# Editing a nanobody against a DUF2258 protein

A methionine at the end of a helix marks the site studied here, where helix, loop and strand meet on a DUF2258 domain-containing protein from the TACK group of archaea. The binder is a nanobody. Every structure is a model, and every verdict on binding is a prediction drawn from it, not a measurement.

Target sequence: MPKEDETRDLERAEEYEQTIARATAIGKNKMELSTGLIIAARYADKLRRVALVAFSKMVPKDIIIRDISELNKQLYDVIVNQMKIDKLDVIRILVDAEYDEQNQKLVFSNVRIIRYLTEEQCSKKYEEVNKQLEEYKKKYEELSRQVEEFKEKIRQVEEALKALT

Starting nanobody: QVQLQESGGGLVQAGGSLRLSCAASGSTDGIDAMGWYRQAPGKQRELVAVIELLNKNYADSVKGRFTISRDNAKNTVYLQMDSLRPEDTAVYYCNAEQEDFIRRSYWGQGTQVTVSS

Computed backbone of the complex, before any changes:
């Protein structure tokens, strides 16, 4: 039916847009910048190009370059020292950018860094989680057994007390 | 497993300043958010400030007075507390959120902050 085809096409278009770099208006003088899927080593050049495309008509280029450069330095620290992302890892960075005309600067907020795993990496993490689940199951079964043993001892004491009367 | 150690609490006069520190140790890979909560006697624990990647969020009651920051190389989060008020008196707890396929939450034991008038 035509309606189902439109829905499927819209979903596929949205998936494609997530994989490419884009800038999306989200308010007055405010844009959501996305690198799309990139090799982590390439993030700074990509984000600068997206910012220039997004803001060149409303913000002087030297302000865009200055402020994205500072953001990129802060992102480097997060990517390398906090998240420990390898230079060949696949990531996507999203950030909101707003031009503050009074202070003549871009203000950044809502930073997101999404890391993508290979099937092998996913399988290894899945195995680790399953191993942890089995350990918790064993602990739960042990505790349940101990509780049942305690309940039985209480029942035996109750029976012994009744026998004294 | 992640252990959190708070420091920097104490007694201070109203209008004064304190700087809280919280160091994360152990298996710290994947910690993407760290923050501070506080609990005054007889009240529920409330968010004070959180830093996630480069994003900072503050409770309305502390905006403009408190500043959160993070040293990623040391896995340490700081809370600079200025213009302190008696209402800021509470036990301050460090929180860390770790994303490693599943999300885990860790808490410190707390540090007391007392603001006298």
């Amino acid at each position: 039916m035509p309606k189902e085809d439109e829905t499927r096409d819209l979903e596929r278009a949205e998936e494609y847009e997530q994989t490419i770099a884009r800038a999306t208006a989200i308010g007055k003088n405010k844009m959501e910048l996305s690198t799309g899927l990139i090799i982590a080593a390439r993030y700074a050049d990509k984000l600068r190009r997206v910012a220039l495309v997004a803001f060149s008509k409303m913000v002087p280029k030297d302000i865009i370059i200055r402020d994205i450069s500072e953001l990129n330095k802060q992102l480097y620290d997060v990517i390398v020292n906090q998240m420990k992302i390898d230079k060949l890892d696949v990531i996507r960075i999203l950030v909101d950018a707003e031009y503050d005309e009074q202070n003549q600067k871009l203000v950044f907020s809502n930073v997101r860094i999404i890391r993508y795993l290979t099937e092998e990496q996913c399988s290894k993490k899945y195995e680790e989680v399953n191993k942890q689940l089995e350990e918790y199951k064993k602990k739960y079964e042990e505790l349940s057994r101990q509780v049942e043993e305690f309940k039985e001892k209480i029942r035996q004491v109750e029976e012994a007390l009744k026998a004294l009367t | 497993q992640v252990q959190l150690q708070e420091s920097g609490g104490g007694l201070v006069q109203a209008g004064g300043s304190l700087r809280l520190s919280c160091a994360a140790s152990g298996s710290t890979d994947g910690i993407d958010a760290m923050g501070w909560y506080r609990q005054a006697p007889g009240k529920q624990r409330e968010l004070v400030a959180v830093i996630e990647l480069l994003n900072k969020n503050y409770a309305d009651s502390v905006k403009g007075r408190f500043t959160i920051s993070r040293d990623n190389a040391k896995n340490t989060v700081y809370l600079q507390m200025d213009s302190l008020r008696p209402e800021d008196t509470a036990v301050y707890y460090c929180n860390a959120e770790q994303e490693d396929f599943i999300r885990r939450s860790y808490w410190g034991q707390g540090t007391q902050v007392t603001v006298s008038s």

Residues are numbered sequentially along each chain, not by an antibody scheme. All edits are to the nanobody, and each mutant is compared with the baseline, the best design so far.

## 1. Arg104 to Ile

Changing Arg104 to Ile in CDR3 scores far below the baseline. The arginine only grazes target Gln132, yet the mutant cannot be placed reliably on the target. So faint a contact does not explain the loss, and Arg104 stays.

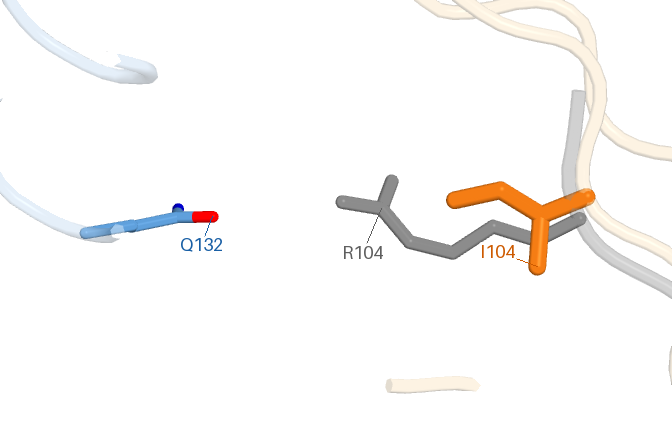
Arg104 to Ile beside target Gln132, with the old side chain gray, the new one orange and the target blue. These views use one predicted model apiece and draw its polar contacts as dashes; the discussion ignores those that don't recur across predictions.

## 2. Asp32 to Asn

Asp32 to Asn, in CDR1, is predicted to stabilize the complex and is carried forward. Where the aspartate brushes target Gln82, the asparagine makes a backbone hydrogen bond to it. The two are nearly the same shape, so removing the charge may let the loop settle closer.

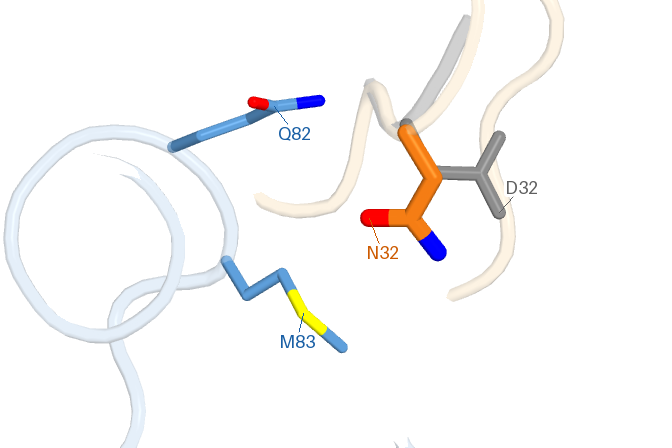
Asp32 to Asn, with target Gln82 and Met83.

## 3. Arg104 to Lys

With Arg104 changed to Lys, the mutant scores about level with the baseline, which keeps its arginine. Arg104 now hydrogen-bonds to target Gln132, while lysine hardly reaches it. Given the isoleucine result, a long, positive side chain probably matters more than this particular bond.

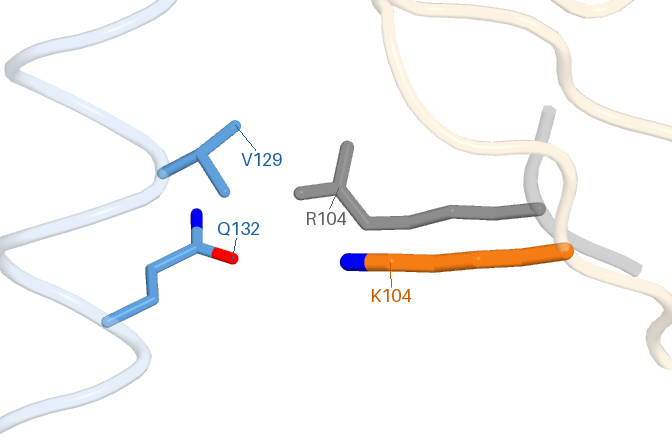
Arg104 to Lys, with target Val129 and Gln132.

## 4. Leu54 to Phe

In CDR2, Leu54 to Phe underperforms severely in silico and is dropped. The leucine nestles among Gln74, Leu75 and Val78 on a target helix and Val111 on a strand. Phenylalanine yields no dependable model of the complex, suggesting that its rigid ring is too bulky for this space.

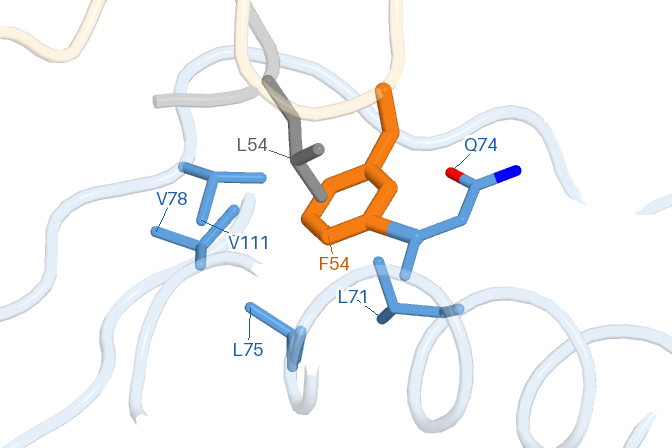
Leu54 to Phe, with target Leu71, Gln74, Leu75, Val78 and Val111.

## 5. Leu53 to Ile

The CDR2 edit Leu53 to Ile scores below the baseline, so leucine remains. Leucine lies against target Val78, Met83, Val111, Arg112 and Ile113; isoleucine loses Met83 and Arg112, and the nanobody shifts.

Binder Asn32 now meets target Arg112, and binder Asn55 bonds to the backbone of target Phe108. However, CDR1 loses its salt bridge to target Lys84 and its backbone hydrogen bonds to target Gln82. Branching next to the backbone may fit poorly enough to disturb the neighboring loop.

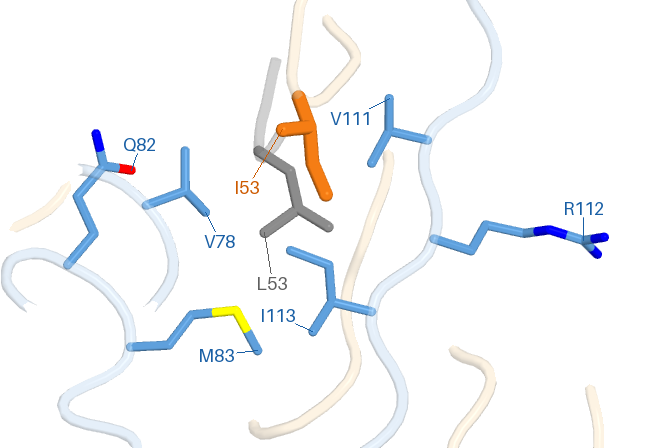
Leu53 to Ile, with target Val78, Met83, Val111, Arg112 and Ile113.

## 6. Asp29 to Arg

Reversing a CDR1 charge, Asp29 to Arg, outperforms the baseline in silico and is kept. The aspartate forms a salt bridge with target Lys84; the arginine instead rests against that lysine and hydrogen-bonds to its backbone. Binder Asn32 gains contact with target Met83, although it and binder Ile31 lose their backbone bonds to target Gln82. Arginine's reach seems to outweigh any repulsion from the target's nearby Arg115 and Lys125.

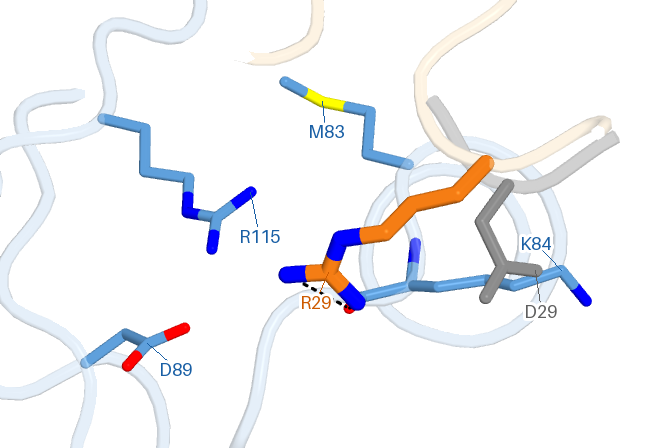
Asp29 to Arg, with target Met83, Lys84, Asp89 and Arg115.

## 7. Asn55 to Asp

Asn55 to Asp, in CDR2, is predicted to destabilize the complex greatly and is discarded. Both residues hydrogen-bond to the backbone of target Asn110 and Val111. Aspartate loses the packing against Val111, while binder Asn32 regains its bond to target Gln82. These small changes do not explain the drop; the cost of stripping water from a charged group might.

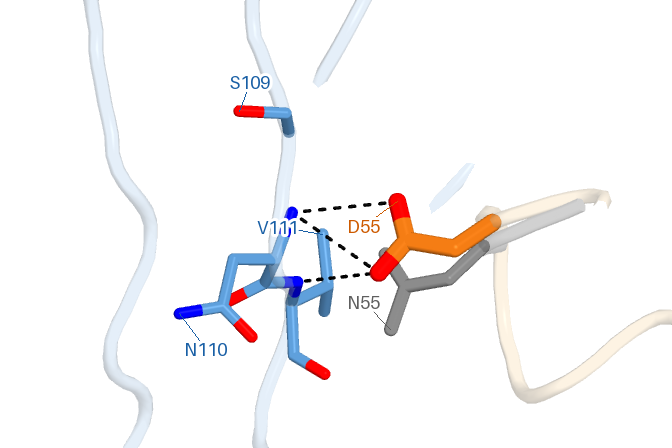
Asn55 to Asp, with target Ser109, Asn110 and Val111.

## 8. Leu54 to Asp

Replacing Leu54 with Asp scores far below the baseline, and leucine stays. No reliable binding arrangement emerges. Leucine's target neighbors Leu75, Val78 and Val111 are nonpolar, so they probably offer a short, charged side chain nothing in return for the water it sheds.

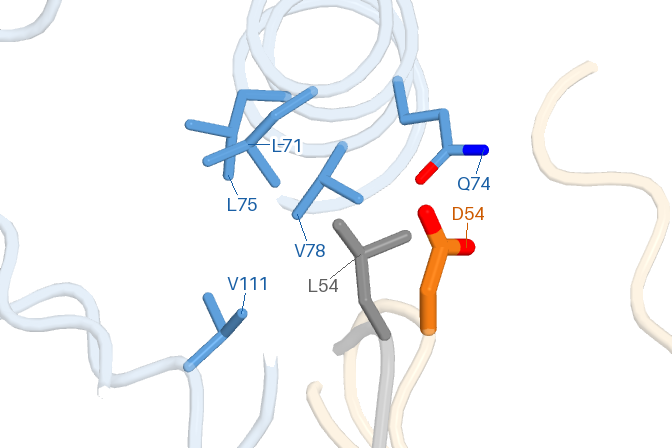
Leu54 to Asp laid onto the earlier design's pose, with target Gln74, Leu75, Val78 and Val111.

## 9. Leu53 to Phe

The Leu53 to Phe mutant scores above the baseline and replaces it. The ring gives up target Val78 but keeps Met83, Val111, Arg112 and Ile113.

In CDR1, Arg29 gains a salt bridge to target Asp89, Gly30 pairs backbone to backbone with target Met83, and Ile31 recovers its bond to target Gln82, while Asn32 loses its packing on Met83. The flat ring may seat the nanobody in a way that suits both loops.

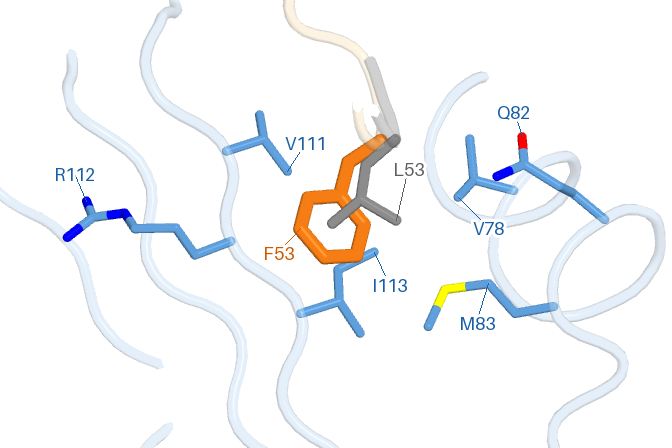
Leu53 to Phe, with target Val78, Met83, Val111, Arg112 and Ile113.

## 10. Phe53 to Arg

Phe53 to Arg underperforms by a wide margin in silico and is rejected. The ring's contacts with target Met83, Val111, Arg112 and Ile113 give way to an uncertain placement of the nanobody. A positive charge is probably unwelcome on this largely nonpolar patch, especially beside Arg112.

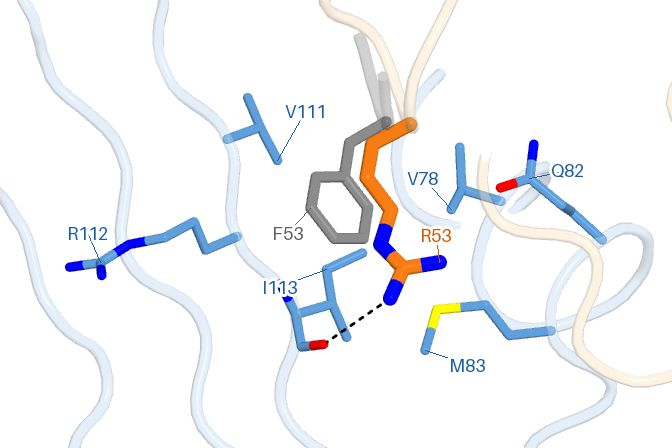
Phe53 to Arg, with target Met83, Val111, Arg112 and Ile113.

## 11. Arg29 to Asp

Returning Arg29 to Asp is predicted to destabilize the complex, so arginine is retained. In this baseline it contacts target Lys84 and forms salt bridges with target Asp86 and Asp89, whereas aspartate merely skims Lys84.

Hydrogen bonds from binder Gly30 to target Met83 and binder Arg70 to target Gln82 also vanish, although CDR3 gains contacts with target Tyr126 and Gln132. The target's acidic loop appears to prefer a long, positive partner.

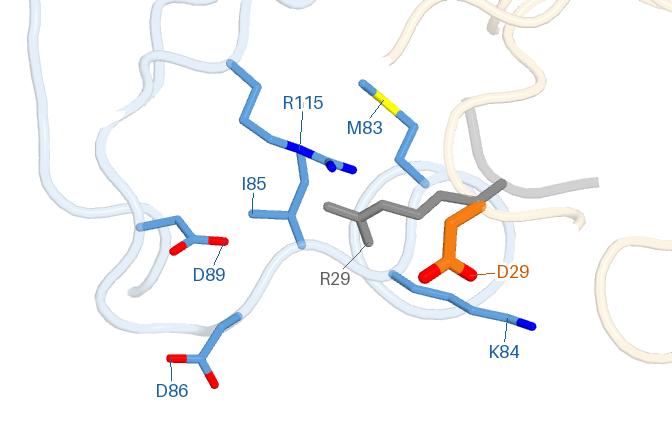
Arg29 to Asp, with target Lys84, Asp86, Asp89 and Arg115.

## 12. Phe53 to Gly

With Phe53 changed to Gly, the mutant scores far below the baseline and is set aside. Glycine has no side chain to cover target Met83, Val111, Arg112 and Ile113, and no trustworthy complex results. Lost packing and a floppier loop may both contribute.

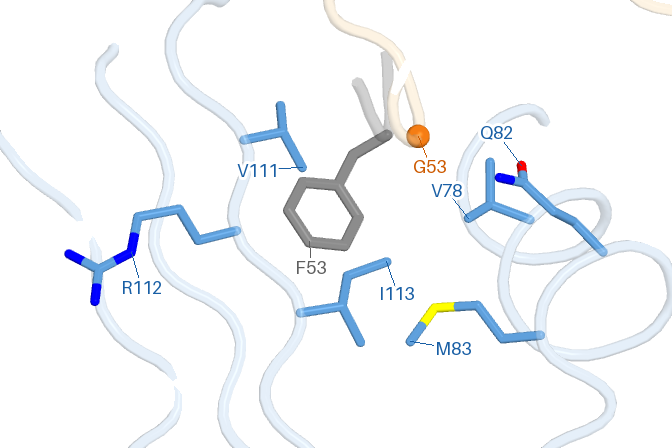
Phe53 to Gly, with target Met83, Val111, Arg112 and Ile113.

## 13. Asn55 to Asp

Asn55 to Asp, now alongside Phe53, again underperforms heavily in silico, and asparagine stays. The hydrogen bonds to the backbone of target Asn110 and Val111 persist, while packing moves from Asn110 and Val111 to Ser109 and Asn110. The same loss on two baselines, with so little change in contacts, points toward the charge itself.

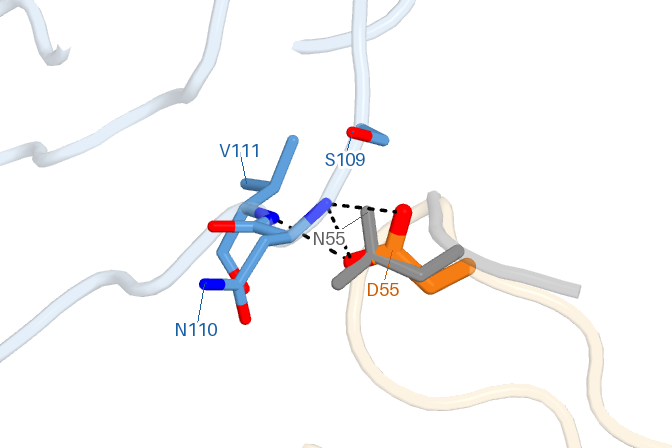
Asn55 to Asp, with target Ser109, Asn110 and Val111.

## 14. Asn32 to Gln

Lengthening Asn32 to Gln is predicted to stabilize the complex, giving a new baseline. Asparagine scarcely reaches target Gln82 and Met83, but glutamine packs against Met83, probably thanks to its extra methylene. Binder Phe101 gains contact with target Tyr126 and binder Arg104 bonds to target Gln132, while binder Ile31 loses its bond to target Gln82.

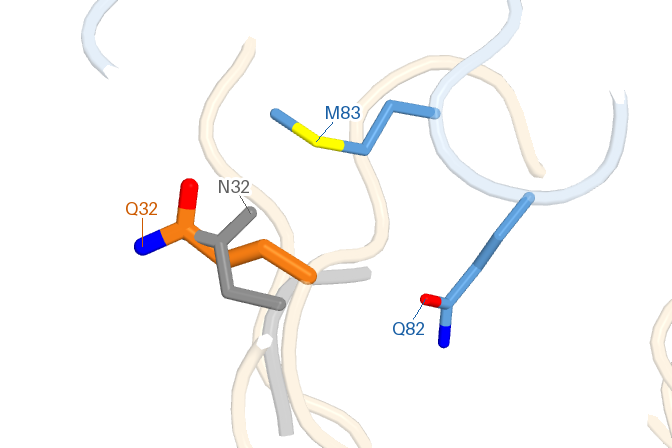
Asn32 to Gln, with target Gln82 and Met83.

## 15. Phe53 to Met

Phe53 to Met scores far below the baseline and is not kept. Methionine retains target Met83, Arg112 and Ile113 and trades Val111 for Val78, while binder Gln32 and Arg70 gain contacts with target Gln82. The contacts do not account for so large a fall, though a flexible chain may be a poor substitute for a rigid ring.

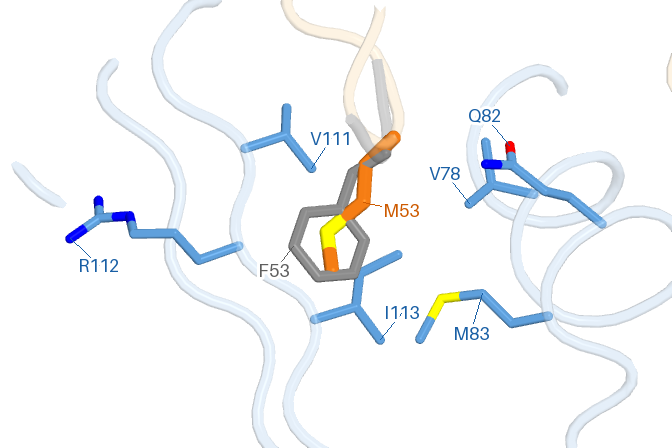
Phe53 to Met, with target Val78, Met83, Val111, Arg112 and Ile113.

## The resulting design

The best design is mutant 14, which carries Asp29 to Arg, Asp32 to Gln and Leu53 to Phe. It scores far above the starting nanobody, and its interface is predicted with confidence.

Final sequence: QVQLQESGGGLVQAGGSLRLSCAASGSTRGIQAMGWYRQAPGKQRELVAVIEFLNKNYADSVKGRFTISRDNAKNTVYLQMDSLRPEDTAVYYCNAEQEDFIRRSYWGQGTQVTVSS

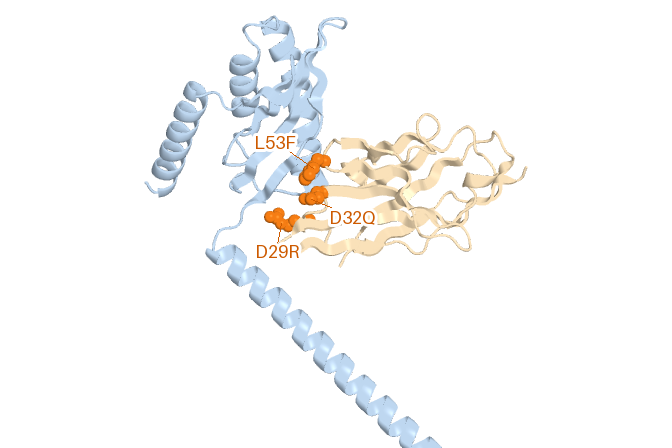
The whole final complex, with the target pale blue, the binder pale orange and the side chains that differ from the start as orange spheres.

## What this target wants

The predictions favor a hydrophobic CDR2 of precise shape: Phe53 against target Met83 and the strand around Ile113, and Leu54 between the target's helix and Val111. At binder position 53, leucine is workable and isoleucine poorer, while methionine, glycine and arginine fall far short of phenylalanine. At position 54, both phenylalanine and aspartate are strongly disfavored. Position 55 is better as neutral asparagine than as aspartate beside the target's backbone.

In CDR1, the models prefer arginine at 29, reaching target Asp86 and Asp89, and a neutral amide at 32, preferably glutamine; aspartate is best avoided at both. In CDR3, they accept arginine or lysine at 104 but not isoleucine. Binder Gly30, Arg70, Asn72, Asp100 and Phe101 also contact the target in the model, but their preferences remain untested.